# Nanobody variants against an AcrR family regulator

A tryptophan on one of the target's helices marks this binding site, which also includes a leucine and valine patch and several glutamates and arginines. The target is an AcrR family transcriptional regulator from Acidobacteriota, and the binder is a nanobody (VHH). All structures and binding outcomes here are computed, not measured.

Target sequence: MQKNKTDKRSRLIQTAAKLAYRQGFRKTTLADIAEEAQVPLGNVYYYFKTKDELAAAIVEHHLKQLETSRQSWEEMDSPKERLYACVQMTAENARALARGGCSVGTLCTELRKEGGALAKLAAVLFTEHLAWIEAQFRAMGGNDDVRGLAIHLLSALQGIAVLSNSFEEPALVALETGRLKDWIRAM

Starting nanobody: QWQLVESGGGLVQAGGSLRLSCTASGFTVEDGRVGWYRQTAGNEREWVAFIFLGGLTFYADSVKGRFTISRDNAKNTVYLQMNSLKPEDTAVYYCAAKDYRRARQNAYWGQGTPVTVSS

Here is the predicted structure of the unmutated complex.
Amino acid sequence: MQKNKTDKRSRLIQTAAKLAYRQGFRKTTLADIAEEAQVPLGNVYYYFKTKDELAAAIVEHHLKQLETSRQSWEEMDSPKERLYACVQMTAENARALARGGCSVGTLCTELRKEGGALAKLAAVLFTEHLAWIEAQFRAMGGNDDVRGLAIHLLSALQGIAVLSNSFEEPALVALETGRLKDWIRAM
Amino acid sequence: QWQLVESGGGLVQAGGSLRLSCTASGFTVEDGRVGWYRQTAGNEREWVAFIFLGGLTFYADSVKGRFTISRDNAKNTVYLQMNSLKPEDTAVYYCAAKDYRRARQNAYWGQGTPVTVSS
């Protein structure tokens, strides 16, 4: 009963996240979500009273997805292998990145324009991911500027997403993620 | 080893308040994400509230406006202030944490503290 209500909410959030990615968060209405999910608009209002509540739910969705990815990578024993897997996720997503950019990065940029609590909440997506990357470099040892390394890696991944989208060029993703993998391997 | 110890649960009348505490050892609460889950009989644990790296808080819709999560870094403790309690808040409350300084960030759980809200 409680779980069934949570499952319906999760489906609506996934629909909303897809629409926000495809057409932008600002352009996405509760009515758009109802149409895409093929449910009455009242069903959407049952879970989300405002667009701000929806934005917070979309951020929550992305947090869960990133955590799931990191948990998957943590099955590897080596921090170097975990960082390699992090870069590999970008490499495997080349066509989607070329078409639409990074779902996390584009959302964060959009919500920053909204300001306030939503901007701060969206920044958690990067703050937690950066902390995880930093922890991997720390575990590798041999470099005392682990935060600088983590910022470099995340900045590069975001830059790859921006440029590959701007040029609609998935081959750029493969090339640049390959350079990042070589850089990690050489450490 | 590090552990999480919850306290502050008990029996309270509807409309009342409780403050749960989660004290960590071997782990610095400021360096990670700490949160509260609850579990009723026959159901999965559901999340209630989190405090993230940098202090940002996030709440389940069912508790927004009634519950407040906070962190005392000097005491290495996270609190859940629960106001306007309802019988449906009856559950075992668990503290959970991820230490972002560790390369493996498995979730760590406390033993749980029971909360009963009588009508």
């Amino acid at each position: 009963m409680q779980k069934n209500k949570t499952d319906k909410r999760s489906r609506l959030i996934q629909t909303a996240a897809k629409l926000a990615y495809r057409q932008g968060f600002r352009k996405t209405t509760l009515a758009d979500i109802a149409e895409e999910a093929q449910v009455p608009l009242g069903n959407v209002y049952y879970y989300f009273k405002t667009k701000d509540e929806l934005a917070a739910a979309i951020v929550e969705h992305h947090l869960k997805q990133l955590e799931t990815s990191r948990q998957s990578w943590e099955e590897m024993d080596s921090p170097k292998e975990r960082l390699y897997a992090c870069v590999q996720m970008t490499a495997e997503n080349a066509r989607a990145l070329a078409r639409g950019g990074c779902s996390v990065g584009t959302l964060c940029t959009e919500l920053r324009k909204e300001g306030g609590a939503l901007a701060k909440l969206a920044a958690v997506l990067f703050t937690e991911h950066l902390a995880w990357i930093e922890a991997q470099f720390r575990a590798m040892g041999g470099n005392d500027d682990v935060r600088g390394l983590a910022i470099h890696l995340l900045s590069a991944l975001q830059g790859i997403a921006v440029l590959s989208n701007s040029f609609e060029e998935p081959a750029l993703v493969a090339l640049e993620t390959g350079r990042l993998k070589d850089w990690i391997r050489a450490m | 080893q590090w552990q999480l110890v919850e306290s502050g649960g008990g029996l309270v009348q509807a409309g009342g308040s409780l403050r749960l505490s989660c004290t960590a050892s071997g782990f610095t609460v400021e360096d990670g994400r700490v949160g509260w889950y609850r579990q009723t009989a026959g159901n999965e644990r559901e999340w209630v509230a989190f405090i993230f790296l940098g202090g940002l808080t996030f709440y389940a819709d069912s508790v927004k406006g009634r519950f407040t999560i906070s962190r005392d870094n000097a005491k290495n403790t996270v609190y859940l202030q629960m106001n306007s309690l309802k019988p449906e808040d009856t559950a075992v409350y668990y503290c959970a944490a991820k230490d972002y300084r560790r390369a493996r960030q498995n979730a760590y759980w406390g033993q749980g503290t029971p909360v009963t809200v009588s009508s």

Numbering runs sequentially along each chain, without an antibody scheme. Each trial changes the incumbent, meaning the best nanobody so far.

Trial 1. With Phe52→Trp in CDR2, the nanobody is predicted to bind more loosely. Phe52 rests against target Val124 and Glu128, whereas the tryptophan variant cannot be placed reliably. The larger ring may not fit, but there are no new contacts to confirm this. The starting design remains the incumbent.

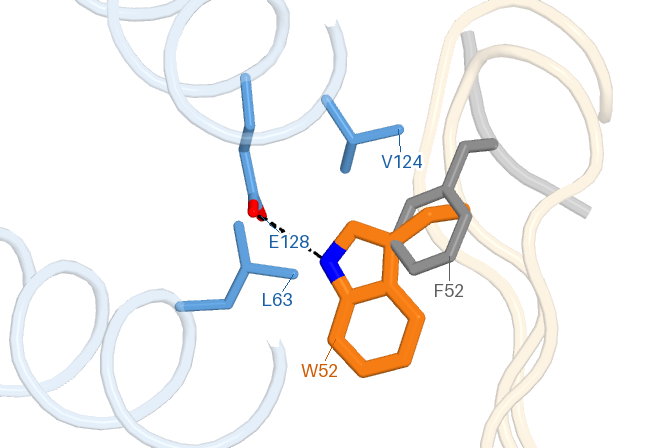
Phe52→Trp, with the old side chain in gray, the new one in orange and target Leu63, Val124 and Glu128 in blue. In every panel, a dashed line is a polar contact in that particular model; some don't hold up in repeat predictions, and the text doesn't count them.

Trial 2. Once Phe58→Met in CDR2 and Ala107→Asp in CDR3 are made, binding is expected to increase. Methionine keeps the ring's contact with target Leu121, and nanobody framework residue Trp47 now lies against target Glu60. Position 107 has no lasting target contact in either form. A flexible side chain at 58 may let the framework settle closer, but neither change is tested alone. Both carry forward.

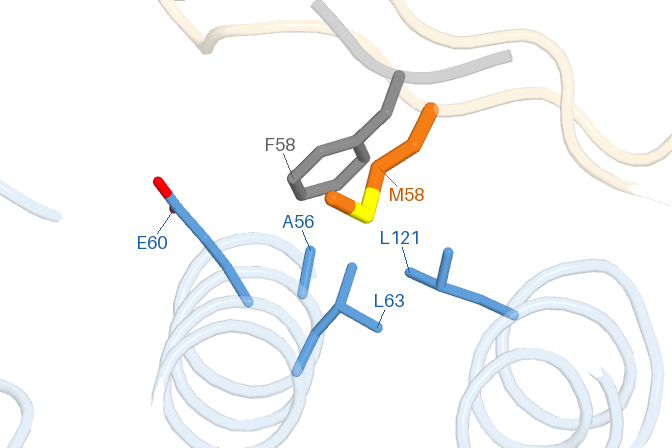
Phe58→Met beside target Ala56, Glu60, Leu63 and Leu121.

Trial 3. The verdict on Gln105→Ile in CDR3 is reduced predicted binding. Both residues lie against target Trp132 and hydrogen-bond through their backbone to target Glu74. The variant even adds contacts, including a salt bridge from nanobody Arg33 to target Glu128, so the contacts do not explain the loss. Gln105 stays.

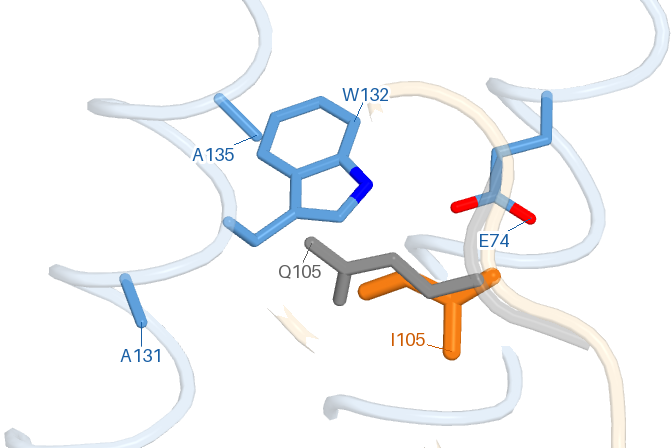
Gln105→Ile with target Glu74, Ala131, Trp132 and Ala135.

Trial 4. Arg101→Val in CDR3 is modelled as probably a worse binder. Arginine only grazes target Ala135 and Arg138, while valine makes a backbone hydrogen bond to Arg138. Removing a positive charge near a target arginine looks helpful on paper, and the contacts leave the decline unexplained. The change is dropped.

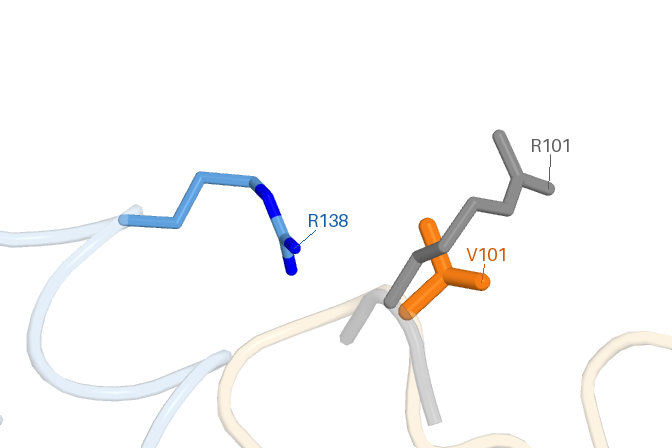
Arg101→Val next to target Arg138.

Trial 5. With Arg104→Ile in CDR3, the nanobody is predicted to bind more tightly. Arginine hydrogen-bonds to the backbone of target Glu74 and Met76, but also presses against the like-charged target Arg82. Isoleucine gives up those bonds and sits against Glu74 and Arg82. Relief from repulsion, with packing preserved, plausibly outweighs the lost bonds. Ile104 joins the incumbent.

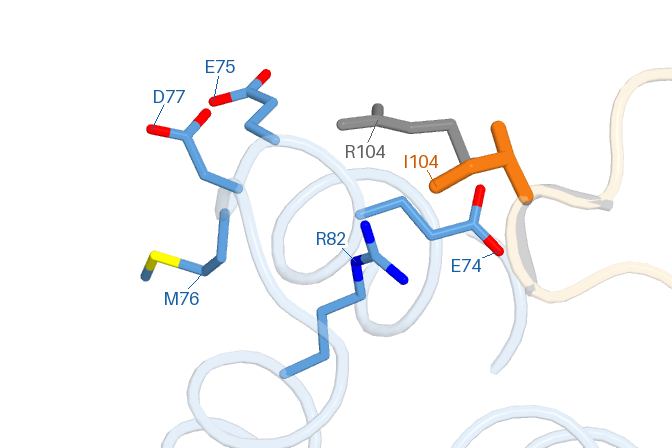
Arg104→Ile among target Glu74, Glu75, Met76, Asp77 and Arg82.

Trial 6. Once Leu56→Val in CDR2 and Arg101→Lys in CDR3 are made, binding is expected to rise above the incumbent's. Leu56 touches target Lys120 and Val124, and the shorter valine keeps both while adding Leu121, which suggests a snugger fit on this largely nonpolar patch. Lys101, like the arginine it replaces, holds a positive charge near target Arg138. This trial alone cannot divide the credit, and both changes carry forward.

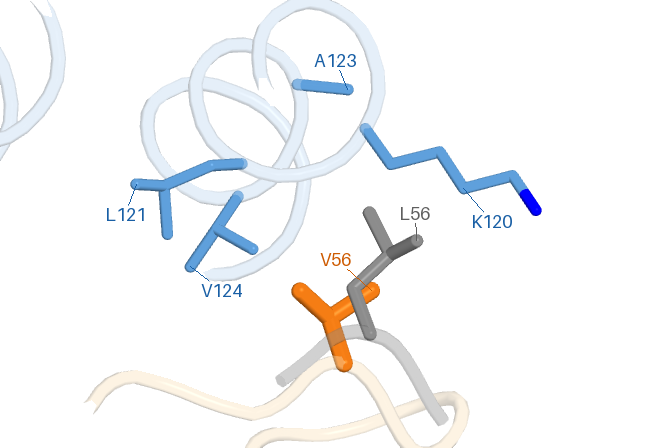
Leu56→Val with target Lys120, Leu121, Ala123 and Val124.

Trial 7. The verdict on Ile104→Arg with Gln105→Ser is weaker predicted binding. Arg104 bonds to the backbone of target Glu74 and forms a salt bridge with target Asp77, but returns a positive charge to the side of target Arg82. Serine adds a hydrogen bond to Glu74 and loses glutamine's contact with target Trp132. Trial 5 suggests that the arginine is costly, while the serine's share is unknown. Neither is kept.

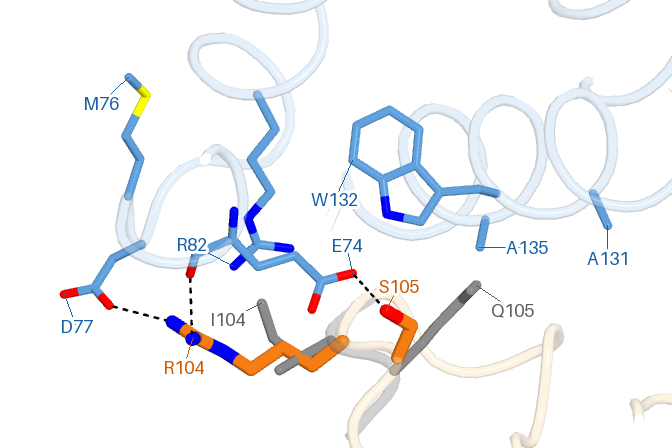
Ile104→Arg and Gln105→Ser near target Glu74, Asp77, Arg82 and Trp132.

Trial 8. With Arg33→Lys in CDR1 and Ala103→Leu in CDR3, the nanobody is predicted to bind far more loosely. In the incumbent, Arg33 forms a salt bridge with target Glu67, and the Ala103 backbone hydrogen-bonds to target Gln136. The variant has no dependable placement on the target. Lysine may fall short of the glutamate, or leucine may crowd the helix, but neither idea can be checked here. The incumbent stands.

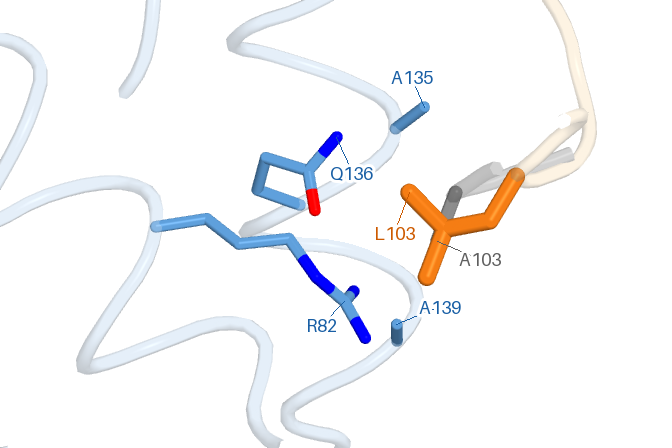
Ala103→Leu, with the variant laid onto the incumbent's pose, beside target Arg82, Ala135, Gln136 and Ala139.

Trial 9. Once Phe52→Leu and Gln105→Asn are made, binding is expected to fall far below the incumbent's. Leucine loses the ring's contacts with target Leu63 and Val124, touching Glu67 and Glu128. Asparagine leaves target Trp132 and only brushes Glu74 and Arg82. The whole nanobody shifts, gaining contacts with target Lys64 while its own Trp47, Leu53 and Val56 part from target Glu60, Thr127 and Lys120, respectively. Either smaller side chain could be unseating it, and both are dropped.

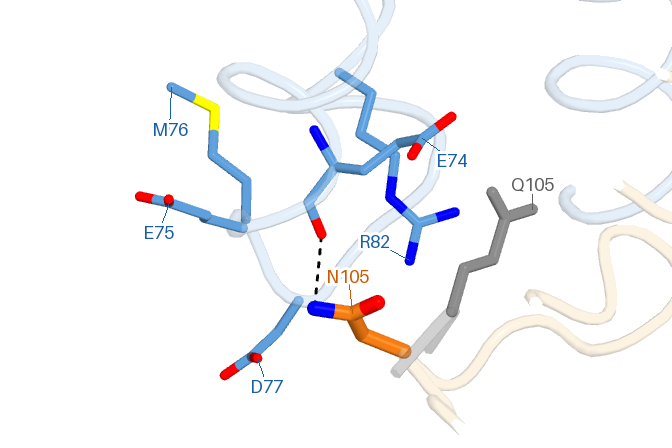
Gln105→Asn, with the old binder laid onto the new pose, near target Glu74, Glu75, Met76, Asp77 and Arg82.

Trial 10. Arg102→Pro in CDR3 is computed to be probably a neutral change. Both residues merely skim target Ala135, so this side chain seems to contribute little. Nanobody Lys101 gains a backbone hydrogen bond to target Arg138 without evident benefit. Arg102 stays.

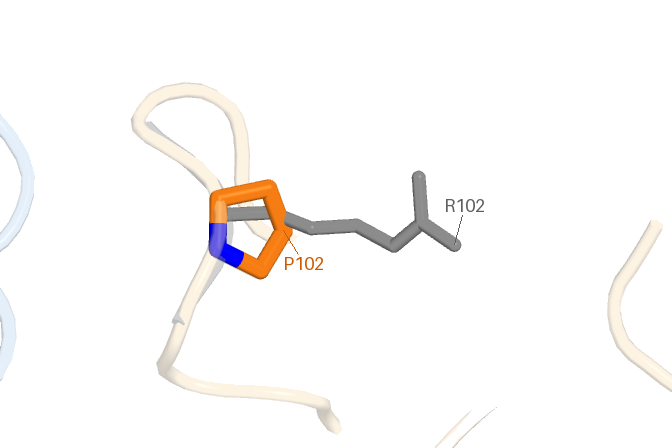
Arg102→Pro, with no target residue close enough to be drawn.

Trial 11. With Lys101→Arg, the nanobody is predicted to bind about as before. Either residue places a positive charge near target Arg138. Because this undoes half of trial 6 at no clear cost, Val56 is the likelier source of that gain. The incumbent keeps Lys101.

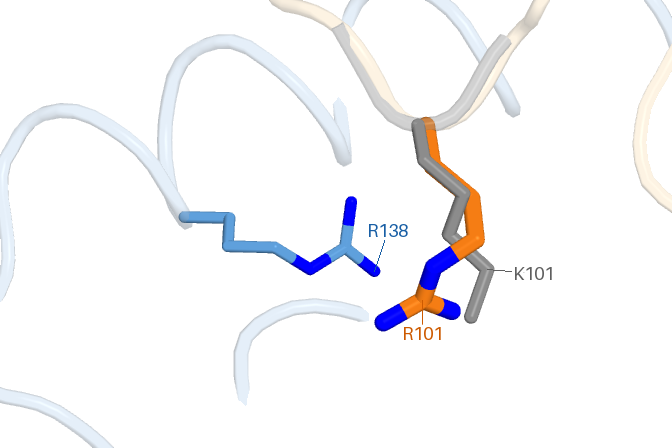
Lys101→Arg next to target Arg138.

Trial 12. Once Gln105→Phe is made, binding is expected to stay roughly level with the incumbent's. Phenylalanine preserves the backbone bond to target Glu74 and the contact with target Trp132, and also reaches Ala131. A flat ring may lie against tryptophan much as glutamine's flat amide can, and more comfortably than branched isoleucine. Gln105 is retained.

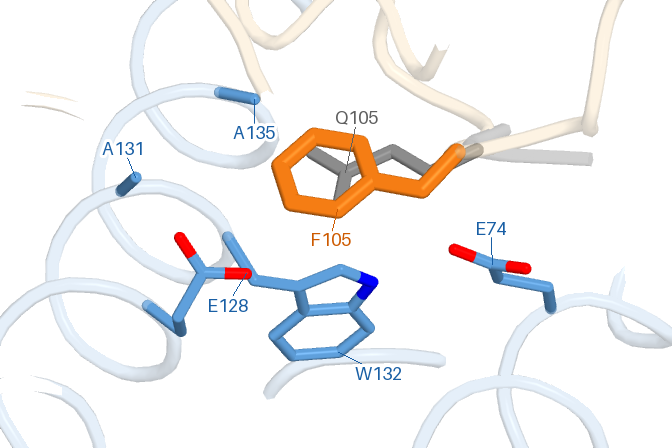
Gln105→Phe among target Glu74, Glu128, Ala131, Trp132 and Ala135.

Trial 13. The verdict on Tyr100→Lys in CDR3 is essentially unchanged predicted binding. Tyrosine hydrogen-bonds to target Glu128 and rests on it and Ala131. Lysine forms salt bridges with target Glu67 and Glu128, but leaves Ala131 and comes near the positive target Arg70. Nanobody Leu53 also loses touch with target Thr127. Gains and losses appear to cancel, and Tyr100 stays.

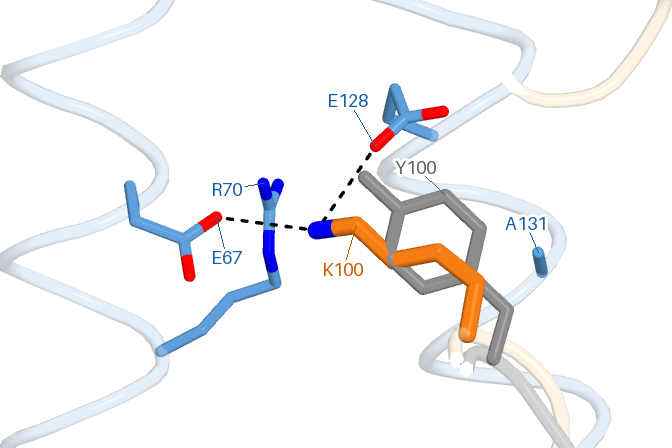
Tyr100→Lys with target Glu67, Arg70, Glu128 and Ala131.

Trial 14. Lys98→Arg with Gln105→Lys, both in CDR3, is modelled as probably a much worse binder. Lys98 hardly reaches target Glu67 and Gln71, whereas arginine forms a salt bridge with target Glu74. Lys105 touches Glu74 too, but loses the backbone bond to it and the contact with target Trp132. Nanobody Ala103 and Ile104 also part from target Gln136 and Glu74, respectively. The loop seems to be pulled out of position, though by which change is unclear. Neither is kept.

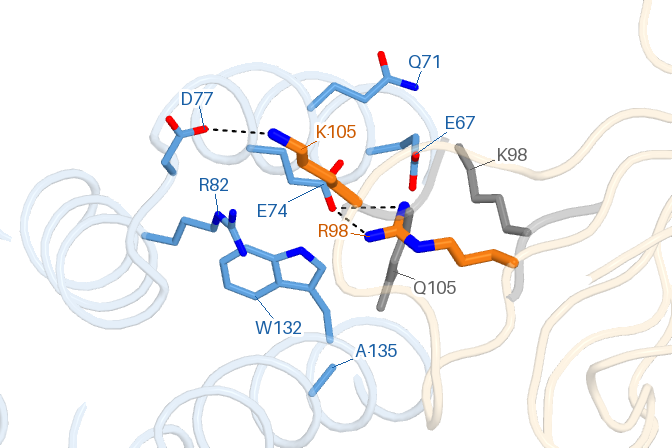
Gln105→Lys and Lys98→Arg near target Glu67, Gln71, Glu74, Arg82 and Trp132.

Trial 15. With Ile104→Gly and Gln105→Asn, the nanobody is predicted to bind more loosely. Glycine has no side chain to replace isoleucine's packing against target Glu74 and Arg82. Asparagine holds neither Glu74 nor Trp132 of the target, and nanobody Ala103 loses its bond to target Gln136. Lost packing and a floppier loop are plausible causes, but the two changes cannot be separated. The incumbent stands.

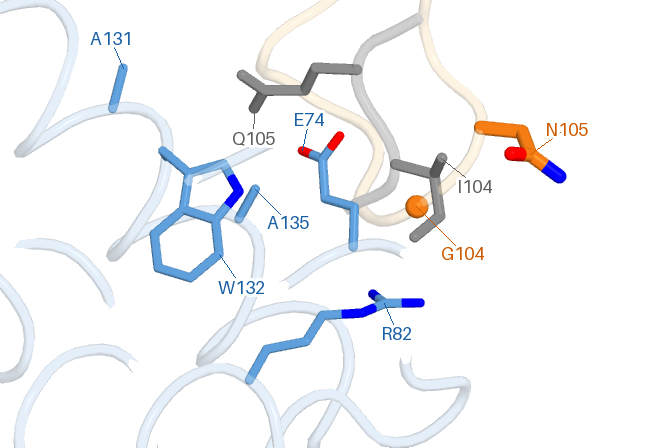
Ile104→Gly and Gln105→Asn with target Glu74, Arg82, Ala131, Trp132 and Ala135.

The best design overall is the incumbent from trial 6, carrying Leu56→Val, Phe58→Met, Arg101→Lys, Arg104→Ile and Ala107→Asp. It is predicted to bind far better than the start, and its interface is modelled with confidence.

Final nanobody: QWQLVESGGGLVQAGGSLRLSCTASGFTVEDGRVGWYRQTAGNEREWVAFIFLGGVTMYADSVKGRFTISRDNAKNTVYLQMNSLKPEDTAVYYCAAKDYKRAIQNDYWGQGTPVTVSS

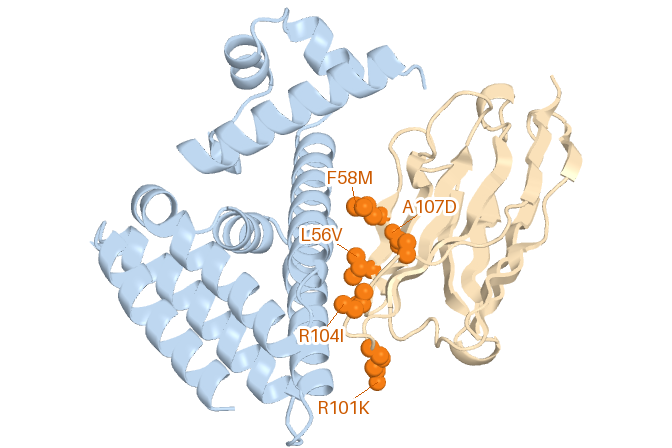
The final complex, with the target in pale blue, the nanobody in pale orange and side chains that differ from the start as orange spheres.

In CDR2, the predictions favor nonpolar side chains of well-matched size over target Leu63, Leu121 and Val124: phenylalanine at 52, compact valine at 56 and methionine at 58 (introduced only alongside Asp107), with Leu53 on target Thr127. Polar contacts complete this face in the final model. Nanobody Arg33, Trp47, Asp61 and Tyr100 pair with target Glu67, Glu60, Arg9 and Glu128, respectively.

In CDR3, they favor a loop that keeps its backbone bonds from Ala103 to target Gln136 and from position 105 to target Glu74. Position 104 does best with an uncharged packing residue, here isoleucine, and position 105 with glutamine or phenylalanine against target Trp132. Lysine at 100, arginine at 101 and proline at 102 are each tolerated.

The predictions disfavor tryptophan at 52, valine at 101, isoleucine at 105 and arginine at 104 beside target Arg82. Leucine at 52 or 103, lysine at 33, arginine at 98, glycine at 104 and serine, asparagine or lysine at 105 also warrant caution, although they appear only in paired changes. Every variant modelled with position 105 off target Trp132 is predicted to bind more weakly, even when it gains a salt bridge.